Side-chain changes in a minibinder against a DUF5615 domain-containing protein

The target was a DUF5615 domain-containing protein from Chloroflexota.

Target sequence: MAAVTTRLYIALYTDADVNGKLASQIRKHGYDAVSAYEVGNAGFDDGQQIEYAIQQERAILTHNAQDFEPLYEKYWNEGREHWGIIISDQMPIGEMLRRLLRLLDSVDSGEMRNGLRHLGEFK

Starting binder sequence: DEREKRLYFRLQMEASLLNLEVQASGDEELRRTGAELYERISGIIDAGYAEWKERVERAAAAQ

Folding the sequences together gives this model.
């Protein structure tokens, strides 16, 4: 059957280890983003974070490659869908923003779905 | 087809930015009208993009 129409742009959810101000800065540029802090999820573990992002139809941005890369592999092996995982090294918020805007303008939500991307790809 | 992709991205972004400006208004009726318009237009753009992309991908696979 035809797939449900998905958004053109990625909708973003920033994990609790990401600077809490990033989501509001992304929104000021016209994109859809929320942070774990803004929705009261700062205390969620990684499994809870990704499941919330899935419920909200959002890609999750995190600094925690060590935990989220195995989660990606697990979901892939189980055929379990998600809206994408974006891994970022720690960096100044201005640089993160610049790279995220490049990603958001070049990768549509369908291309991000069920994928794993590193923000270093968008220098 | 990369030009068309950029135009779809731009079209959706312009709708989003206009809605941001409207939602910052102090007039409740303007905000409500803008939100209704934005939801409709955004849905049309998303659907148009999805159909365009599938058509382009199908044509590429046939070559």

Every structure and binding outcome described here came from computation, and none was measured by experiment.

The first design changed Lys53 to Met in the binder's second helix, where the lysine formed salt bridges with target Asp108 and Glu111. In this variant, the predicted interaction was greatly weakened relative to the start. Methionine found no lasting partner, and although binder Lys5 picked up a bridge to Asp108, binder Phe9 and Tyr49 each lost some packing. The missing positive charge was the likely cause, and Lys53 was retained.

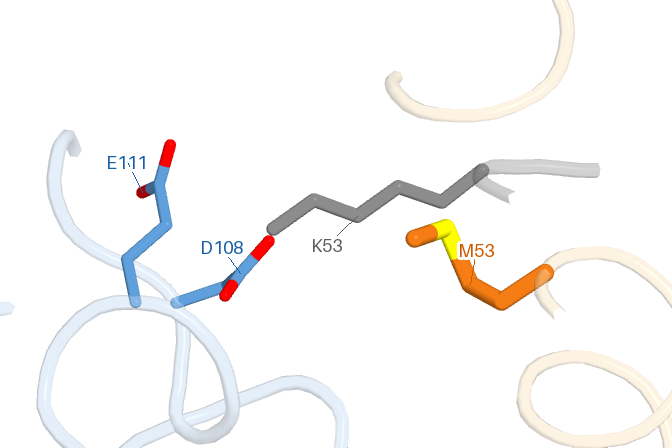
Lys53 to Met, with the old side chain in gray, the new one in orange, and target Asp108 and Glu111 in blue. These views use one predicted model apiece and draw its polar contacts as dashes; the discussion ignores those that don't recur across predictions.

The next design changed Gln12 to His in the first helix, where the glutamine rested against target Tyr9. Predicted binding improved, and this became the best design so far. Histidine contacted target Leu8 as well as Tyr9, while binder Ser16 gained a hydrogen bond to the backbone of target Gly30. The flat ring may have fitted this loop better than a flexible amide did.

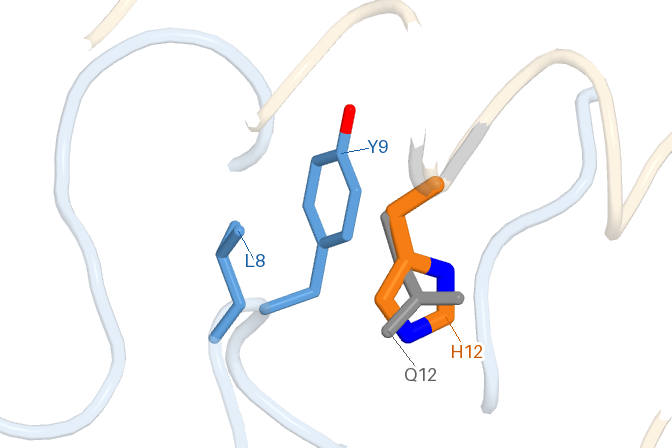
Gln12 to His, beside target Leu8 and Tyr9.

From that design, His12 to Arg replaced the ring lying against target Leu8 and Tyr9. The change appeared to have little effect on modelled binding. Arginine reached the same residues, suggesting that covering them mattered more than the particular side chain used. His12 was carried forward.

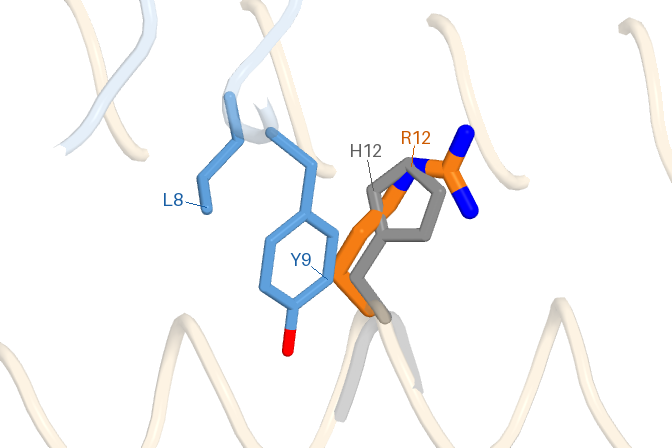
His12 to Arg, beside target Leu8 and Tyr9.

Arg10 to Ala shortened a first-helix residue that only grazed target Tyr9. The prediction was a probable wash, and Arg10 stayed. Alanine still brushed Tyr9, so the long charged side chain seemed to contribute little. Binder Ser16 lost its hydrogen bond to target Gly30 at no evident cost, which argued against that bond being essential.

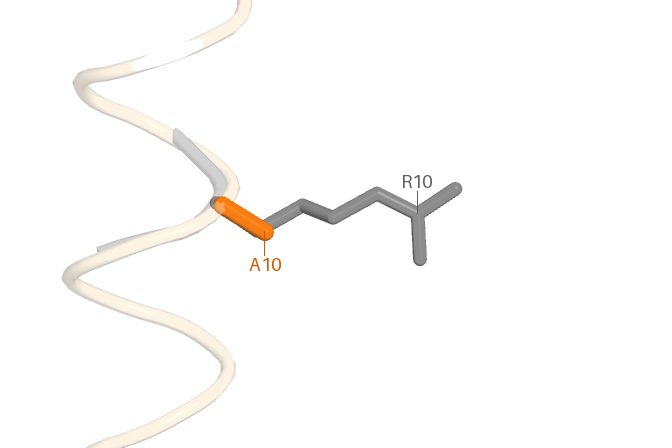
Arg10 to Ala, with no target residue near enough to be drawn.

Asp46 to Gly altered a second-helix residue that lay against target Arg7 and hydrogen-bonded to the backbone of target Leu8. This binder was predicted to hold the target far more loosely than the best design so far. Glycine lost both interactions and merely skimmed target Thr6. Removing the side chain probably cost a polar anchor, and glycine's flexibility may also have loosened the helix.

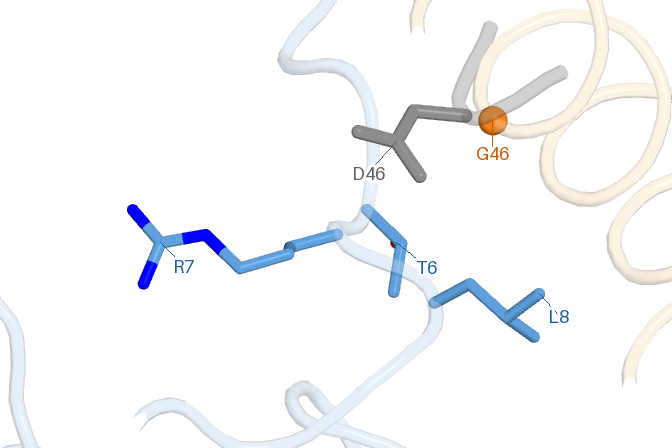
Asp46 to Gly, near target Thr6, Arg7 and Leu8.

Glu54 to Lys reversed the charge of a second-helix residue that had no persistent contact with the target. By the calculation, it likely left complex formation unaffected, and Glu54 was kept. The lysine found no partner either, so added positive charge seemed of little use at a position that did not engage the target.

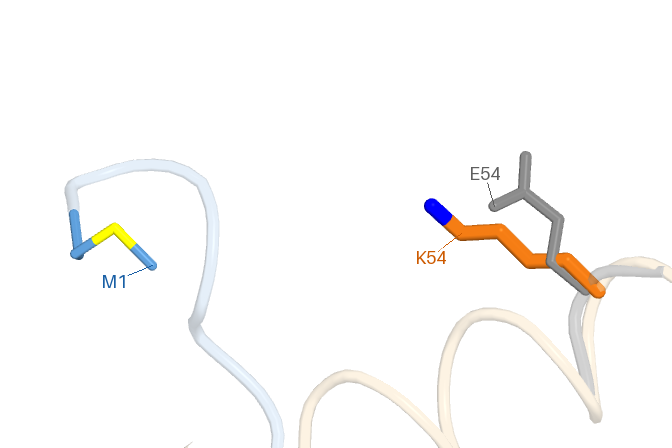
Glu54 to Lys, shown with target Met1.

Lys53 to Glu reversed the neighboring charge, which in the best design so far was paired with target Asp108. The modelled interaction was severely weakened. Glutamate placed a negative charge close to Asp108, and binder Lys5 lost its hydrogen bond to the backbone of target Ser106. Repulsion probably contributed, but the similar outcome with neutral methionine suggested that the position needed a positive charge.

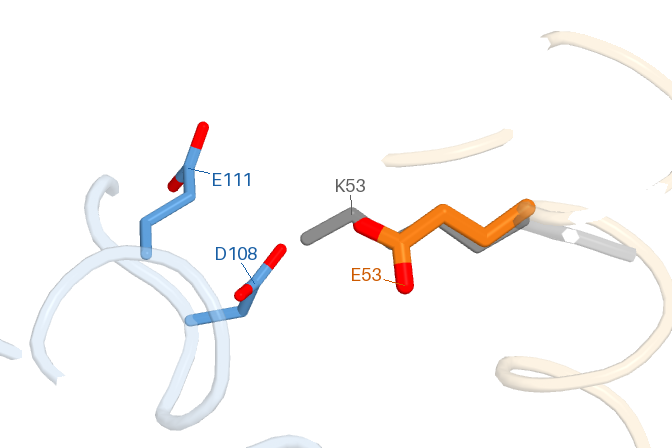
Lys53 to Glu, near target Asp108 and Glu111.

Arg10 to Trp placed a large aromatic group at the first-helix position that lightly touched target Tyr9. Predicted binding deteriorated sharply, and the binder could not be placed reliably on the target. No contacts were available to explain this. Since alanine had been tolerated, the bulk of tryptophan was a likelier cause than the loss of arginine.

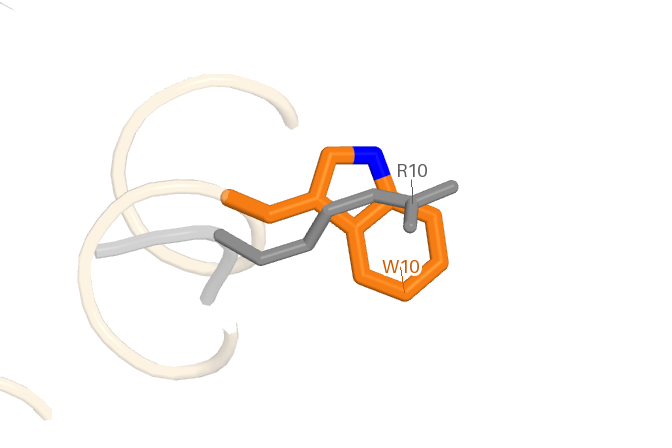
Arg10 to Trp, with no target residue within drawing range.

Lys5 to Arg changed a first-helix residue that hydrogen-bonded to the backbone of target Ser106 and formed a salt bridge with target Glu111. It appeared to improve predicted binding, and Arg5 joined His12 in the best design so far. Arginine preserved both interactions and added a bridge to target Asp108. Its broad guanidinium group donates hydrogen bonds in several directions, which plausibly let it serve all these partners at once.

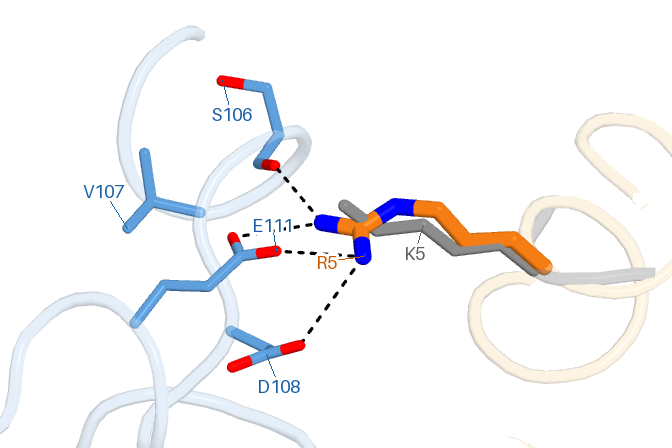
Lys5 to Arg, with target Ser106, Val107, Asp108 and Glu111.

Tyr8 to Glu replaced a first-helix aromatic residue in marginal contact with target Leu8. The computed result was a probable large impairment, and the change was dropped. The variant had no dependable binding arrangement, and the tyrosine's faint contact did not account for so great a loss. The ring may have supported the binder's own structure.

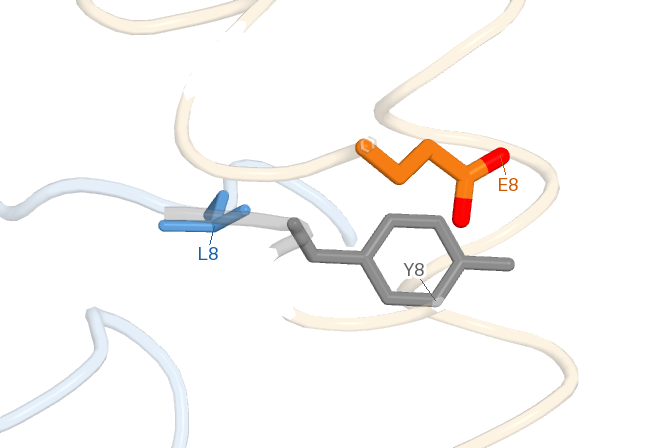
Tyr8 to Glu, overlaid on the earlier design's pose, with target Leu8.

Arg5 to Met removed the charged group that engaged target Ser106, Asp108 and Glu111. This design was expected to bind much more loosely than the best design so far, and its position on the target was uncertain. Methionine is long but can neither form salt bridges nor donate side-chain hydrogen bonds, so length alone was apparently insufficient.

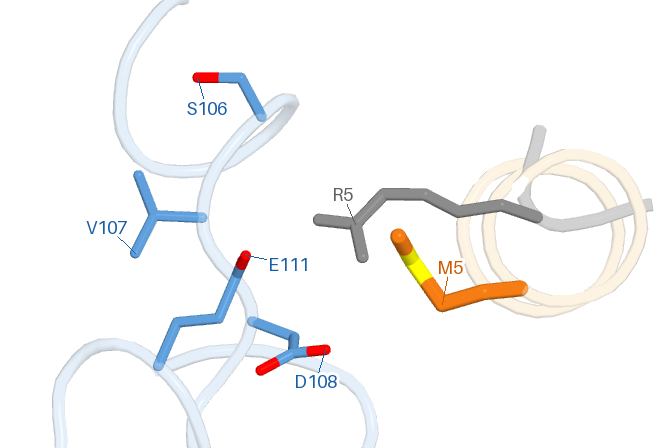
Arg5 to Met, with target Ser106, Val107, Asp108 and Glu111.

Leu17 to Gln put a polar amide in the first helix, where leucine made glancing contact with target Lys28, His29 and Gly30. The change was predicted to strongly disfavor complex formation, and no trustworthy arrangement emerged. The light contacts left the cause unclear, though leucine may have sheltered the edge of the interface or steadied the helix.

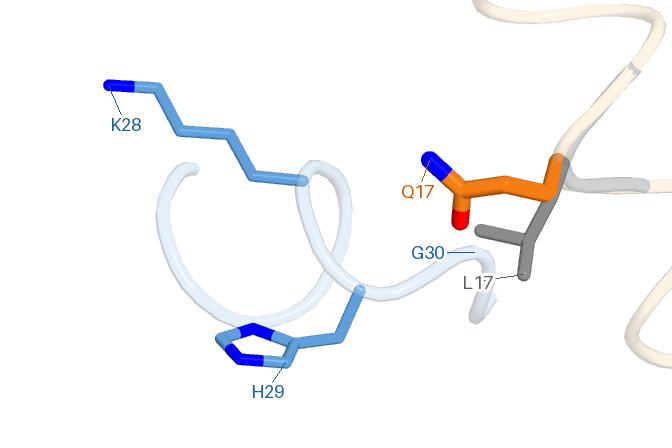
Leu17 to Gln, overlaid on the earlier design's pose, with target Lys28, His29 and Gly30.

Leu20 to Glu, a turn farther along, changed a residue nestled against target Lys28. In this variant, the computed interaction was much weaker. Glutamate only skirted target Arg27, Lys28 and Gly30, and binder Ser16 lost its packing against Gly30. No salt bridge formed despite the nearby positive charges, suggesting that this site rewarded nonpolar contact, perhaps with the lysine's hydrocarbon stem.

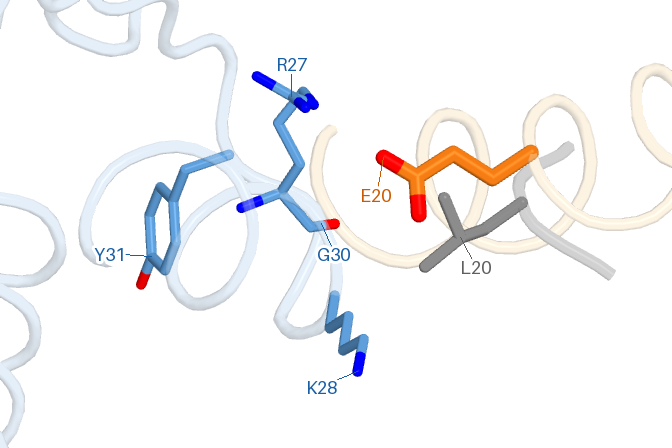
Leu20 to Glu, near target Arg27, Lys28, Gly30 and Tyr31.

Tyr8 to Ile put a branched nonpolar residue where tyrosine had just reached target Leu8. Predicted binding fell far below that of the best design so far, and the complex could not be modelled with confidence. With glutamate and isoleucine faring alike, the position seemed to depend on tyrosine's size or shape, although the target contacts did not show why.

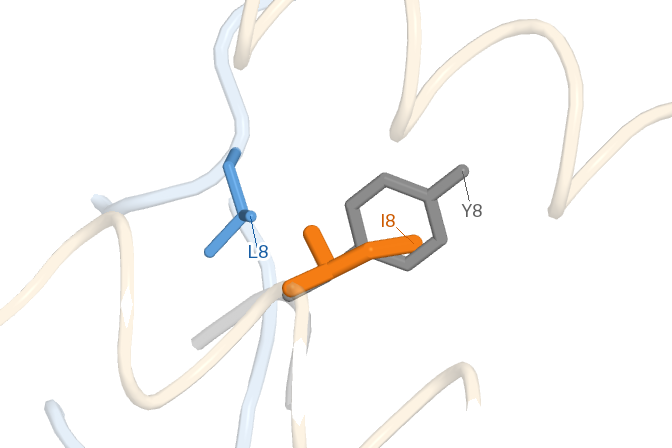
Tyr8 to Ile, overlaid on the earlier design's pose, with target Leu8.

Asp46 to Glu lengthened the second-helix acid that met target Arg7 and the backbone of target Leu8. It appeared to impair modelled binding, though less drastically than glycine had. Glutamate kept both interactions and added packing against Leu8, so the contacts did not explain the decline. The extra methylene may have strained the geometry or cost more flexibility on binding.

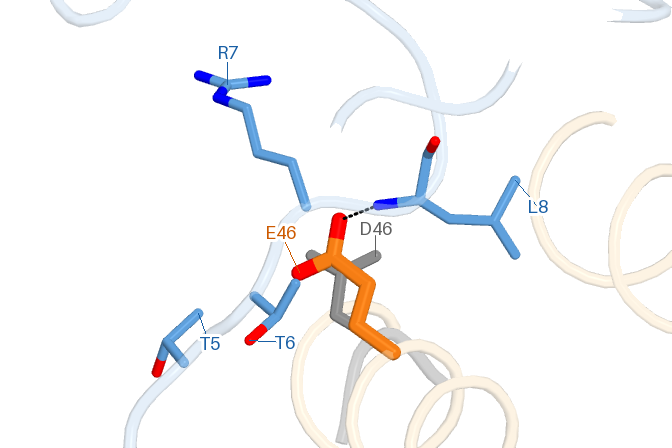
Asp46 to Glu, near target Thr5, Thr6, Arg7 and Leu8.

Arg5 to His put a ring in place of the first-helix side chain that spanned target Ser106, Asp108 and Glu111. According to the prediction, it heavily disfavored complex formation. Histidine kept no stable contact with the target, probably because it was shorter and mostly uncharged near neutral pH.

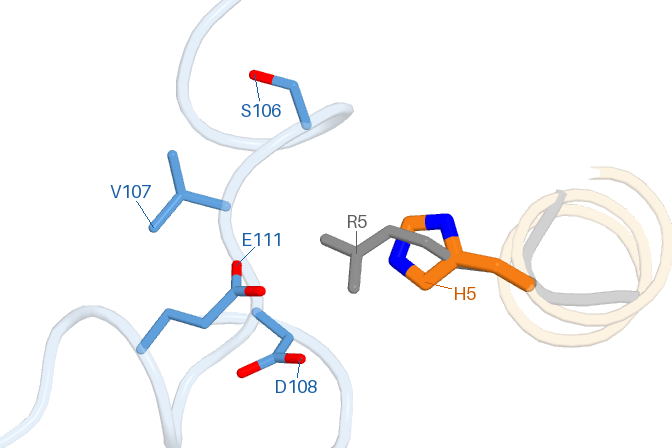
Arg5 to His, with target Ser106, Val107, Asp108 and Glu111.

The best design overall combined Gln12 to His with Lys5 to Arg. It was predicted to bind better than the start, with a confidently modelled interface.

Final binder sequence: DERERRLYFRLHMEASLLNLEVQASGDEELRRTGAELYERISGIIDAGYAEWKERVERAAAAQ

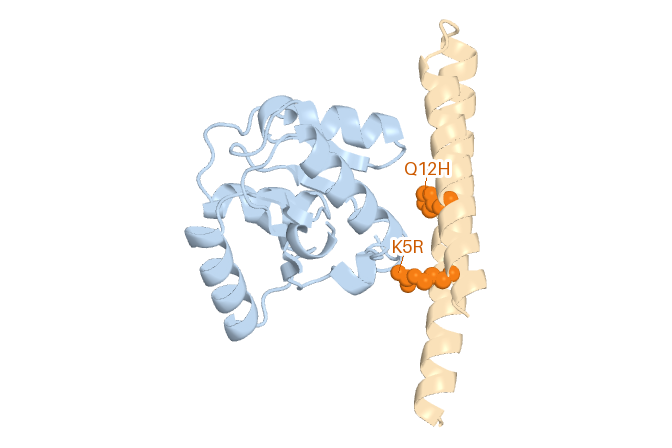
The whole final complex, with the target in pale blue, the binder in pale orange, and the changed side chains Arg5 and His12 as orange spheres.

The predictions favored a binder that presented long, positively charged side chains to target Asp108 and Glu111, with arginine at position 5 and lysine at position 53. They also favored a short acid, Asp46, beside target Arg7 and Leu8, histidine or arginine at position 12 against target Tyr9, and nonpolar Leu20 against target Lys28.

Other binder residues shared the final interface but were never varied. Phe9 and Met13 lay against target Tyr9, Tyr49 met target Leu8 and hydrogen-bonded to target Asp108, Arg6 paired with target Asp105, and Ser16 hydrogen-bonded to the backbone of target Gly30.

The predictions argued against removing the positive charge at binder positions 5 or 53, shortening or lengthening Asp46, and placing an acid at position 20. They also favored keeping binder Tyr8 and Leu17 and avoiding tryptophan at position 10, even though these positions made only slight contact with the target.